# Reshaping a helical minibinder against 2-C-methyl-D-erythritol 2,4-cyclodiphosphate synthase

The surface this binder covers is mostly a face of β-sheet, where nonpolar and aromatic side chains lie among charged and polar ones. It belongs to a bacterial 2-C-methyl-D-erythritol 2,4-cyclodiphosphate synthase, and the 64-residue binder lays two helices across it. Nothing here is measured: all structures and effects on binding are computed predictions.

Target sequence: MRVGFGYDIHVLQAGGGALLLGGHAITQELRLVGHSDGDVLLHAVSDAILGAVGLGDMGAHFPSDDPALKDADSASFLREAVRLAAERGLRPGNIDCTVVAGRPRLGEHRHAIECTLAEVANLDAARVNLKLKSNDGLDATGRGEAIAAYAVVLLLDESE

Starting binder: NEREEEVRKLMRQLREQAYDAFDRMAKLLKEGGLSPEEIEEIMDNREEVAGEMMDRMEEILRSQ

Each step makes one or two replacements in the template, meaning the best design so far, and is judged against it. Replacements always refer to binder residues.

## L14F and M54F

L14, on the first helix, rests against the target's V3, G4, F5 and V152, while M54, on the second, only grazes target F5. Does predicted binding rise after L14F and M54F?

No, it falls sharply, and the model cannot place the binder reliably. L14 already fits closely against the sheet, so a ring there may be too bulky, though the pair does not isolate the cause.

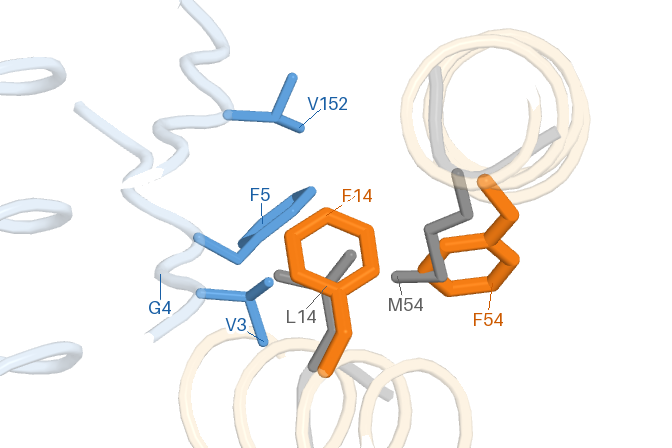
L14F and M54F near target V3, G4, F5 and V152, with old side chains in gray, new ones in orange and target residues in blue. Throughout, dashed lines are the polar contacts of just the one model drawn; only those that persist from model to model count as bonds in the text.

## R24Y and A50G

R24, on the first helix, forms salt bridges with the target's D47 and D57. A50, on the second, touches target F5. What is the verdict on R24Y with A50G?

Unfavorable: predicted binding is much weaker. Neither new residue keeps a lasting contact with the target. Tyrosine gives up the charge pairing and glycine tends to destabilize a helix, so either could be responsible.

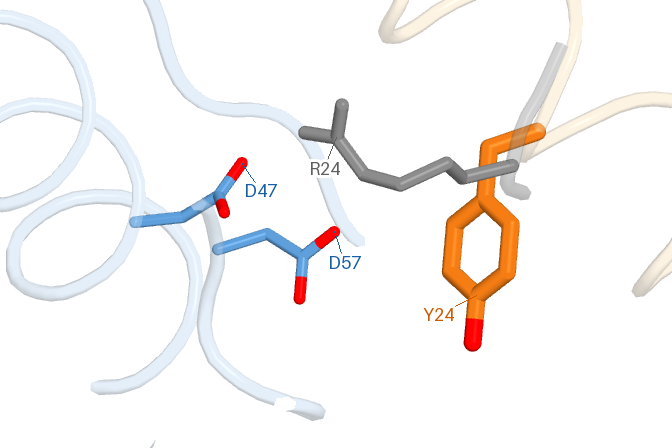
R24Y beside target D47 and D57.

## M53L and L61R

Both positions lie on the second helix. M53 spreads over the target's C97, T98, Y150, A151 and V152, and L61 covers target M1, V3 and L154. Would M53L and L61R tighten or loosen the modelled grip?

They loosen it greatly, leaving no dependable bound arrangement. Branched leucine may fit less well than flexible methionine, and arginine brings a charge to a greasy patch.

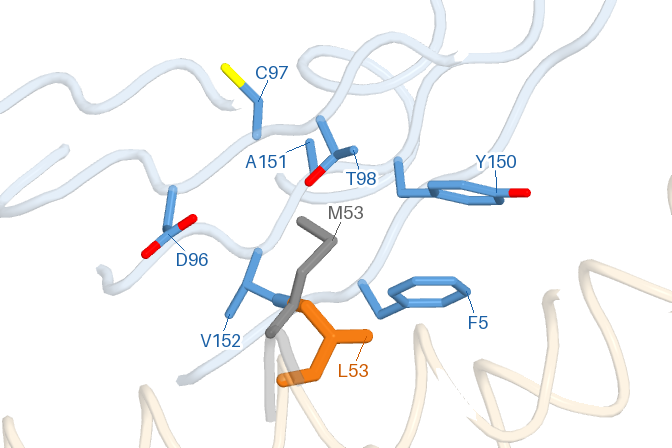
M53L with target F5, D96, C97, T98, Y150, A151 and V152.

## A18Q and M53F

A18, on the first helix, sits against the target's F5, and M53 lies on the sheet around target C97 and V152. Do A18Q and M53F strengthen the binder's hold?

No, predicted binding gets weaker. Q18 still touches F5, while F53 picks up target F5 and D96 but leaves T98. Binder E48 gains a salt bridge to target K133, yet binder L14 loses the target's V3, G4 and F5. The added bulk may be levering the first helix off the sheet.

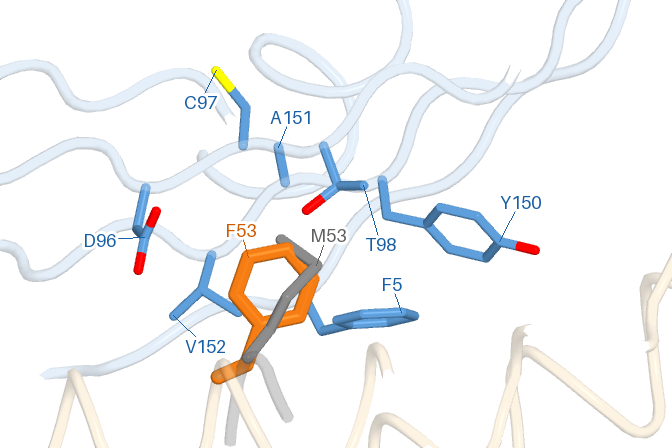
M53F among target F5, D96, C97, T98, Y150, A151 and V152.

## A18Q and M53W

Again A18 starts against the target's F5, and M53 on the central strands. Does the variant with A18Q and M53W enhance binding?

No, it greatly reduces predicted binding, and no trustworthy placement emerges. This variant differs from the previous one only in having tryptophan for phenylalanine, which suggests that the larger ring overfills the space at position 53.

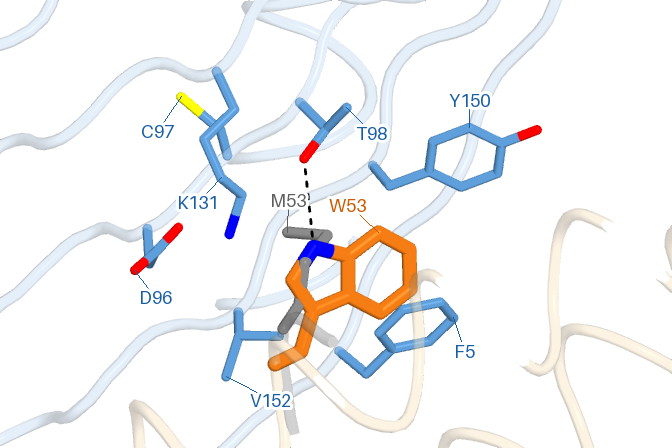
M53W with target F5, D96, C97, T98, K131, Y150 and V152.

## R46M

R46, on the second helix, makes only glancing contact with the target's Y150. Is the R46M variant better, worse or the same as the template?

It is predicted to bind better, and becomes the template. M46 nestles against target Y7 and Y150, although binder F22 loses Y150 and binder R24 loses its salt bridge to target D57. An uncharged, flexible side chain probably suits these aromatic rings better than arginine does.

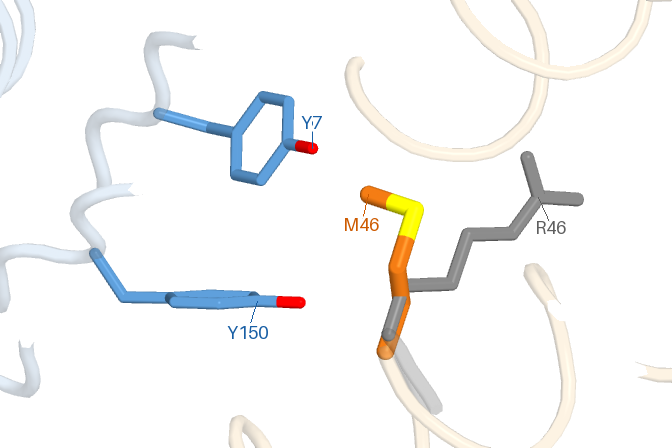
R46M next to target Y7 and Y150.

## L10N and R56M

L10, on the first helix, covers the target's M1 and V3. R56, on the second, lies against target K131 and forms a salt bridge with target D96. Does binding rise after L10N and R56M?

No, it is predicted to fall steeply. N10 reaches only V3, and M56 touches D96 without pairing with its charge. The lost nonpolar cover and the lost salt bridge may both contribute.

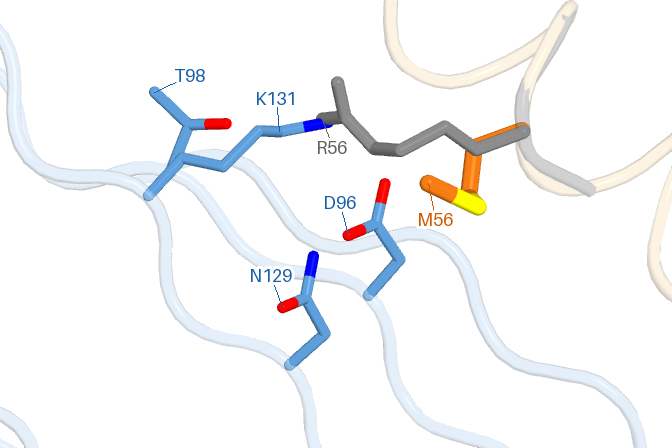
R56M with target D96, T98, N129 and K131.

## R8A and M54F

In the current template, neither R8 on the first helix nor M54 on the second has a persistent contact with the target. What is the verdict on R8A with M54F?

Favorable: predicted binding is stronger, and both replacements join the template. A8 stays clear of the target, F54 just brushes target F5, and binder A50 loses its contact with F5. These contacts do not explain the gain. Since F54 is tolerated here, L14F is the likelier cause of the setback in the first step.

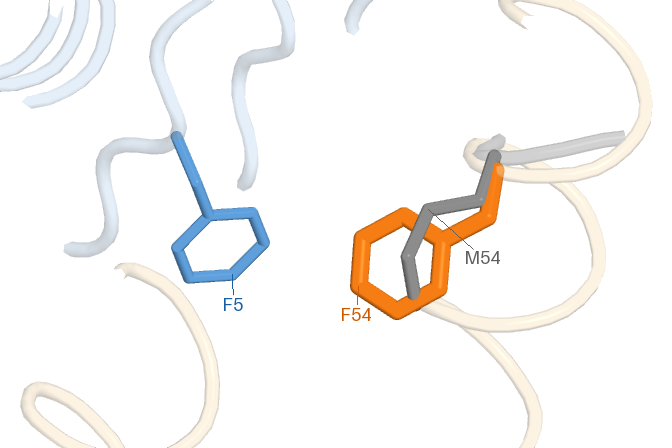
M54F beside target F5.

## E6Y and L10V

Near the start of the first helix, E6 skims the target's M1, and L10 covers target M1 and V3. Would E6Y and L10V tighten or loosen the grip?

In the model they loosen it considerably. Y6 leans on M1, but V10 keeps only V3. Binder M57 also loses target V153, and binder L61 loses V3. Valine may be too short to stand in for leucine, though the tyrosine could share the blame.

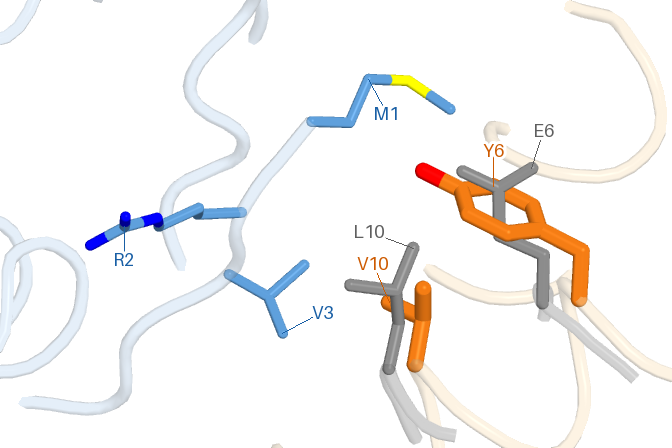
L10V and E6Y near target M1, R2 and V3.

## M57R

M57, on the second helix, lies across the target's V3, V152, V153 and L154. Does M57R strengthen the binder's hold?

No, predicted binding gets far weaker, and the binder's position becomes uncertain. This patch is nonpolar, so arginine would probably have to bury its charge without a partner.

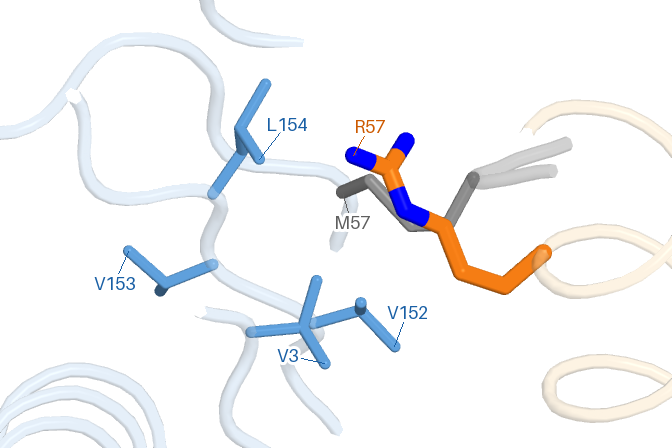
M57R against target V3, V152, V153 and L154.

## L10S

The template's L10 shields the target's M1 and V3 at one end of the interface. Does the L10S variant enhance binding?

No, it reduces predicted binding. S10 touches V3 alone. Binder L61 picks up M1 as binder Q64 lets go of it, and binder F54 reaches target V152. With only one replacement made, the loss points to a need for leucine's nonpolar reach.

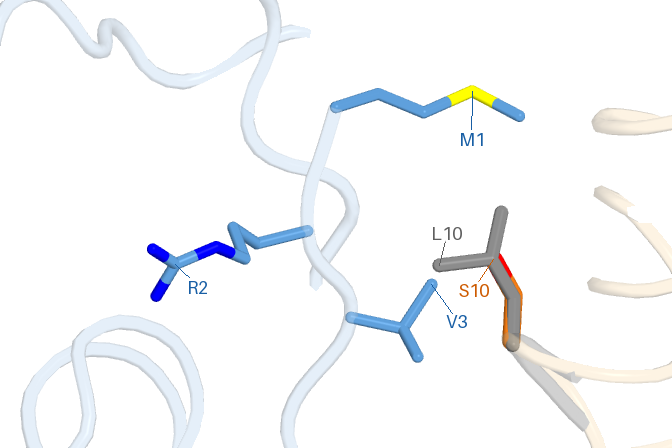
L10S with target M1, R2 and V3.

## A18V

A18 presents its methyl group to the ring of the target's F5. Is the A18V variant better, worse or the same as the template?

Its predicted binding is far worse. V18 still touches F5, so the contacts offer no clear explanation. Valine branches close to the backbone, which may crowd this spot, and it favors a helix less than alanine does.

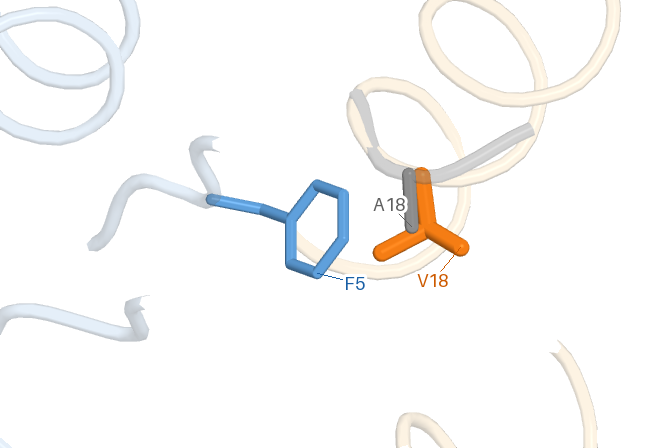
A18V beside target F5.

## L61P

Near the end of the second helix, L61 rests on the target's V3 and L154. Does binding rise after L61P?

No, the prediction shows a large fall. P61 touches target M1 instead, and binder M57 loses target V3 and V153. New contacts form, from binder E6 to target M1, L10 to target R2 and F54 to target V152, but do not compensate. Proline likely distorts the helix end as well as removing leucine's cover.

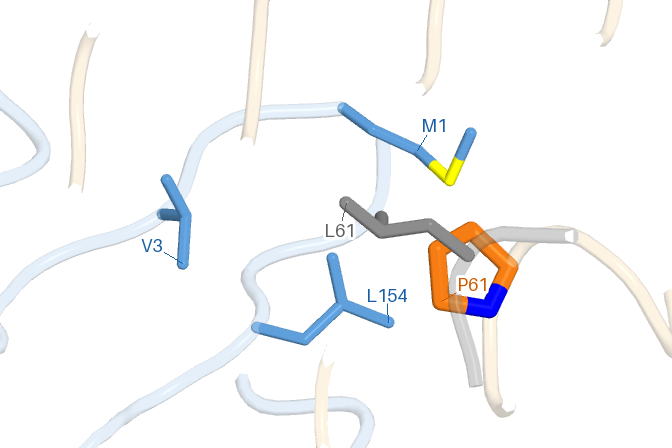
L61P with target M1, V3 and L154.

## F22W and E52S

F22, on the first helix, meets the target's F5, and E52, on the second, forms a salt bridge with target K133. What is the verdict on F22W with E52S?

Unfavorable: predicted binding is weaker. W22 hardly reaches F5, and S52 only grazes target K131. Binder I42 loses target D139 and binder V49 loses K133, while binder F54 gains target V152. Either the poorer ring contact or the missing salt bridge could account for the decline.

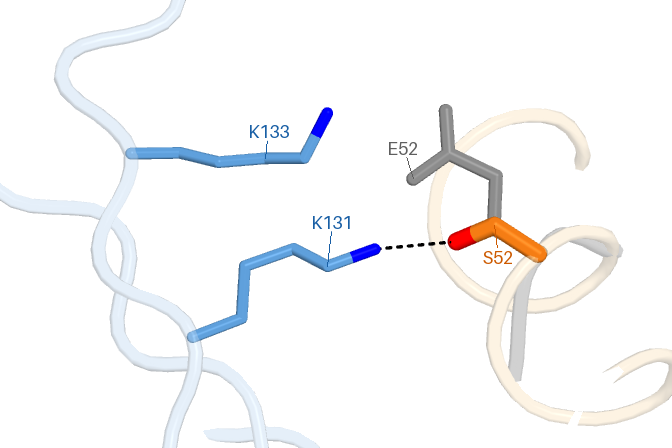
E52S near target K131 and K133.

## E6Q and I60E

E6 lightly touches the target's M1, and I60, late in the second helix, sits against target N94. Would E6Q and I60E tighten or loosen the grip?

They are predicted to loosen it a great deal. Q6 still skims M1, and E60 keeps N94 and adds a salt bridge to target R127. Binder A50 and F54 gain nonpolar contacts, but binder I42, R56 and M57 lose packing against target D139, D96 and V3, respectively. An exposed salt bridge may be too little to repay that shift.

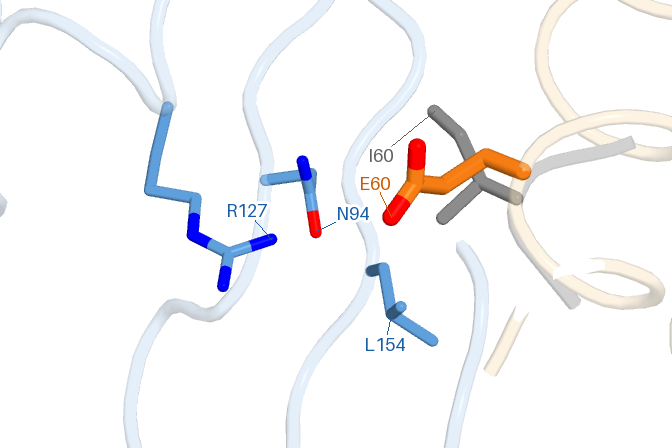
I60E with target N94, R127 and L154.

## L10D and F22L

On the first helix, L10 contacts the target's M1 and V3, and F22 contacts target F5. Do L10D and F22L strengthen the binder's hold?

No, modelled binding gets much weaker. D10 retains only V3, L22 has no stable target contact, and binder M57 loses V3 amid other small shifts. A charge beside nonpolar residues and the loss of a ring against F5 are both plausible costs.

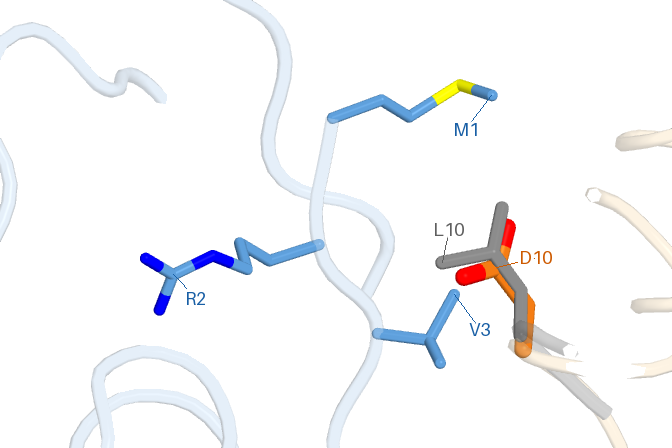
L10D near target M1, R2 and V3.

## L10Q and A21D

L10 lies over the target's M1 and V3, and further along the same helix A21 sits against target F5. Does the variant with L10Q and A21D enhance binding?

No, predicted binding drops heavily, and the model settles on no convincing complex. Both replacements put polar groups against nonpolar surface, probably at the cost of shedding water without gaining hydrogen bonds.

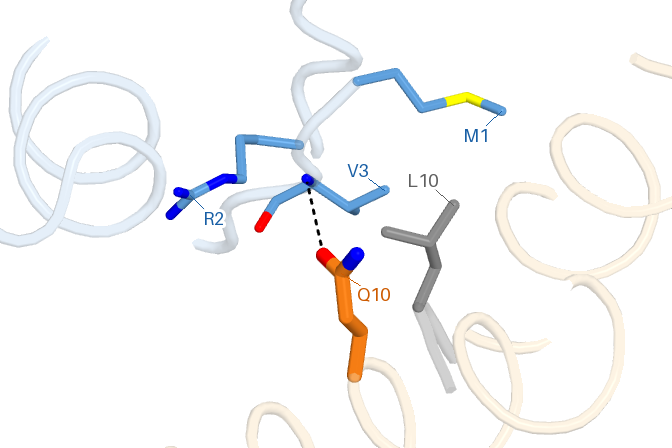
L10Q with target M1, R2 and V3.

## L14V

L14 spans the target's V3, G4 and F5, and reaches V152 on the neighboring strand. Is the L14V variant better, worse or the same as the template?

It is predicted to be worse. V14 keeps V3, G4 and F5 but falls short of V152. Binder F54 picks up V152 and binder L61 gains target M1, while binder M57 loses target V153. With valine apparently too short and phenylalanine possibly too large, leucine looks well matched to this space.

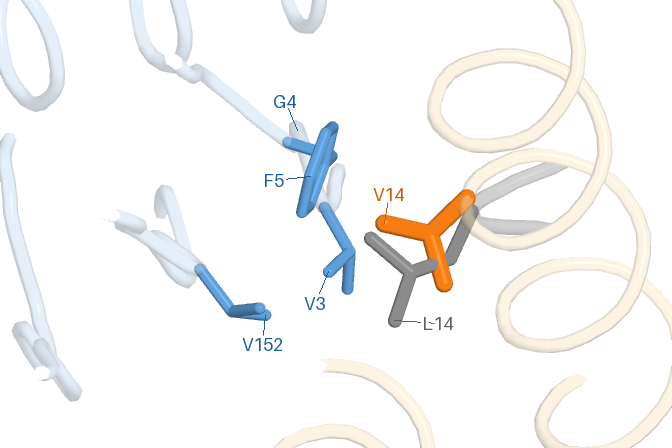
L14V among target V3, G4, F5 and V152.

## M25E and V49I

M25, on the first helix, touches the target's Y7. V49, on the second, sits against target T98, K133 and Y150. Does binding rise after M25E and V49I?

Yes, it is predicted to rise, and both replacements are kept. E25 and I49 touch the same target residues as their predecessors, so the contacts do not explain the gain. Isoleucine may fill its space more fully, or glutamate may suit the edge of the interface, but neither is tested alone.

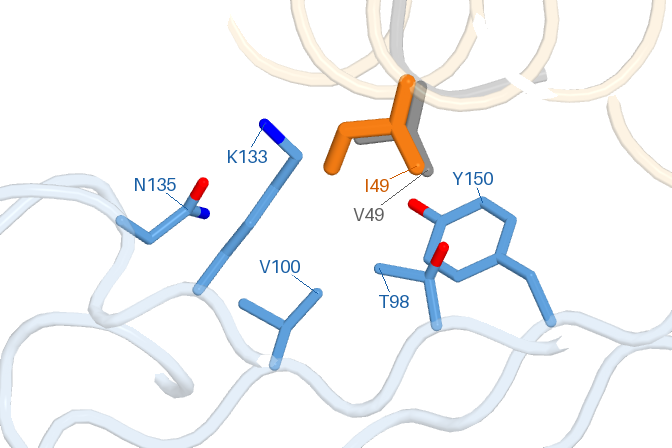
V49I with target T98, V100, K133, N135 and Y150.

## The resulting design

This last template is the best overall, carrying R8A, M25E, R46M, V49I and M54F. It is predicted to bind far better than the starting design, and its interface is modelled with confidence.

Final binder: NEREEEVAKLMRQLREQAYDAFDREAKLLKEGGLSPEEIEEIMDNMEEIAGEMFDRMEEILRSQ

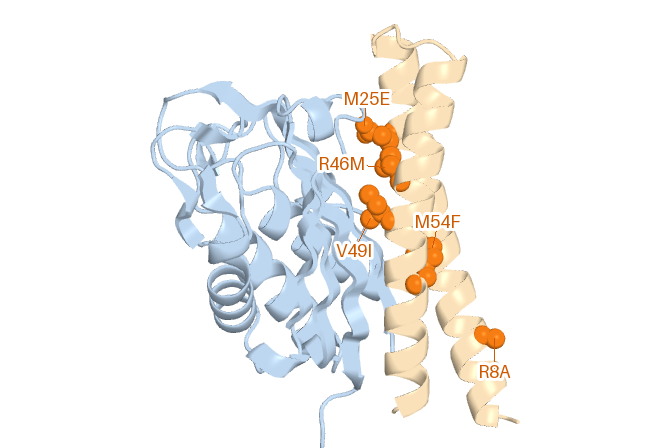
The whole final complex, with the target in pale blue, the binder in pale orange and side chains that differ from the start as orange spheres.

## What this target wants from a binder

The predictions favor a closely fitted nonpolar core. Binder L10, L14, M57 and L61 cover the target's M1, V3, V152 and L154, while flexible M53 lies over target C97, Y150 and V152. Around target F5, they favor alanine at binder position 18 and, on evidence from paired replacements, A21 and F22. Methionine at binder position 46 suits target Y7 and Y150, with I49 alongside.

Polar contacts border this core. Binder Q17 hydrogen-bonds to the backbone of target V3 and F5, and binder N45 to target N135, though neither is varied here. Binder E52 pairs with target K131 and K133, and binder R56 with target D96. Variants lacking either residue fare worse, although each carries a second replacement.

The predictions argue against charged or polar groups on the nonpolar patch, shorter side chains at binder positions 10 and 14, large rings at 14 and 53, valine at 18 and proline at 61.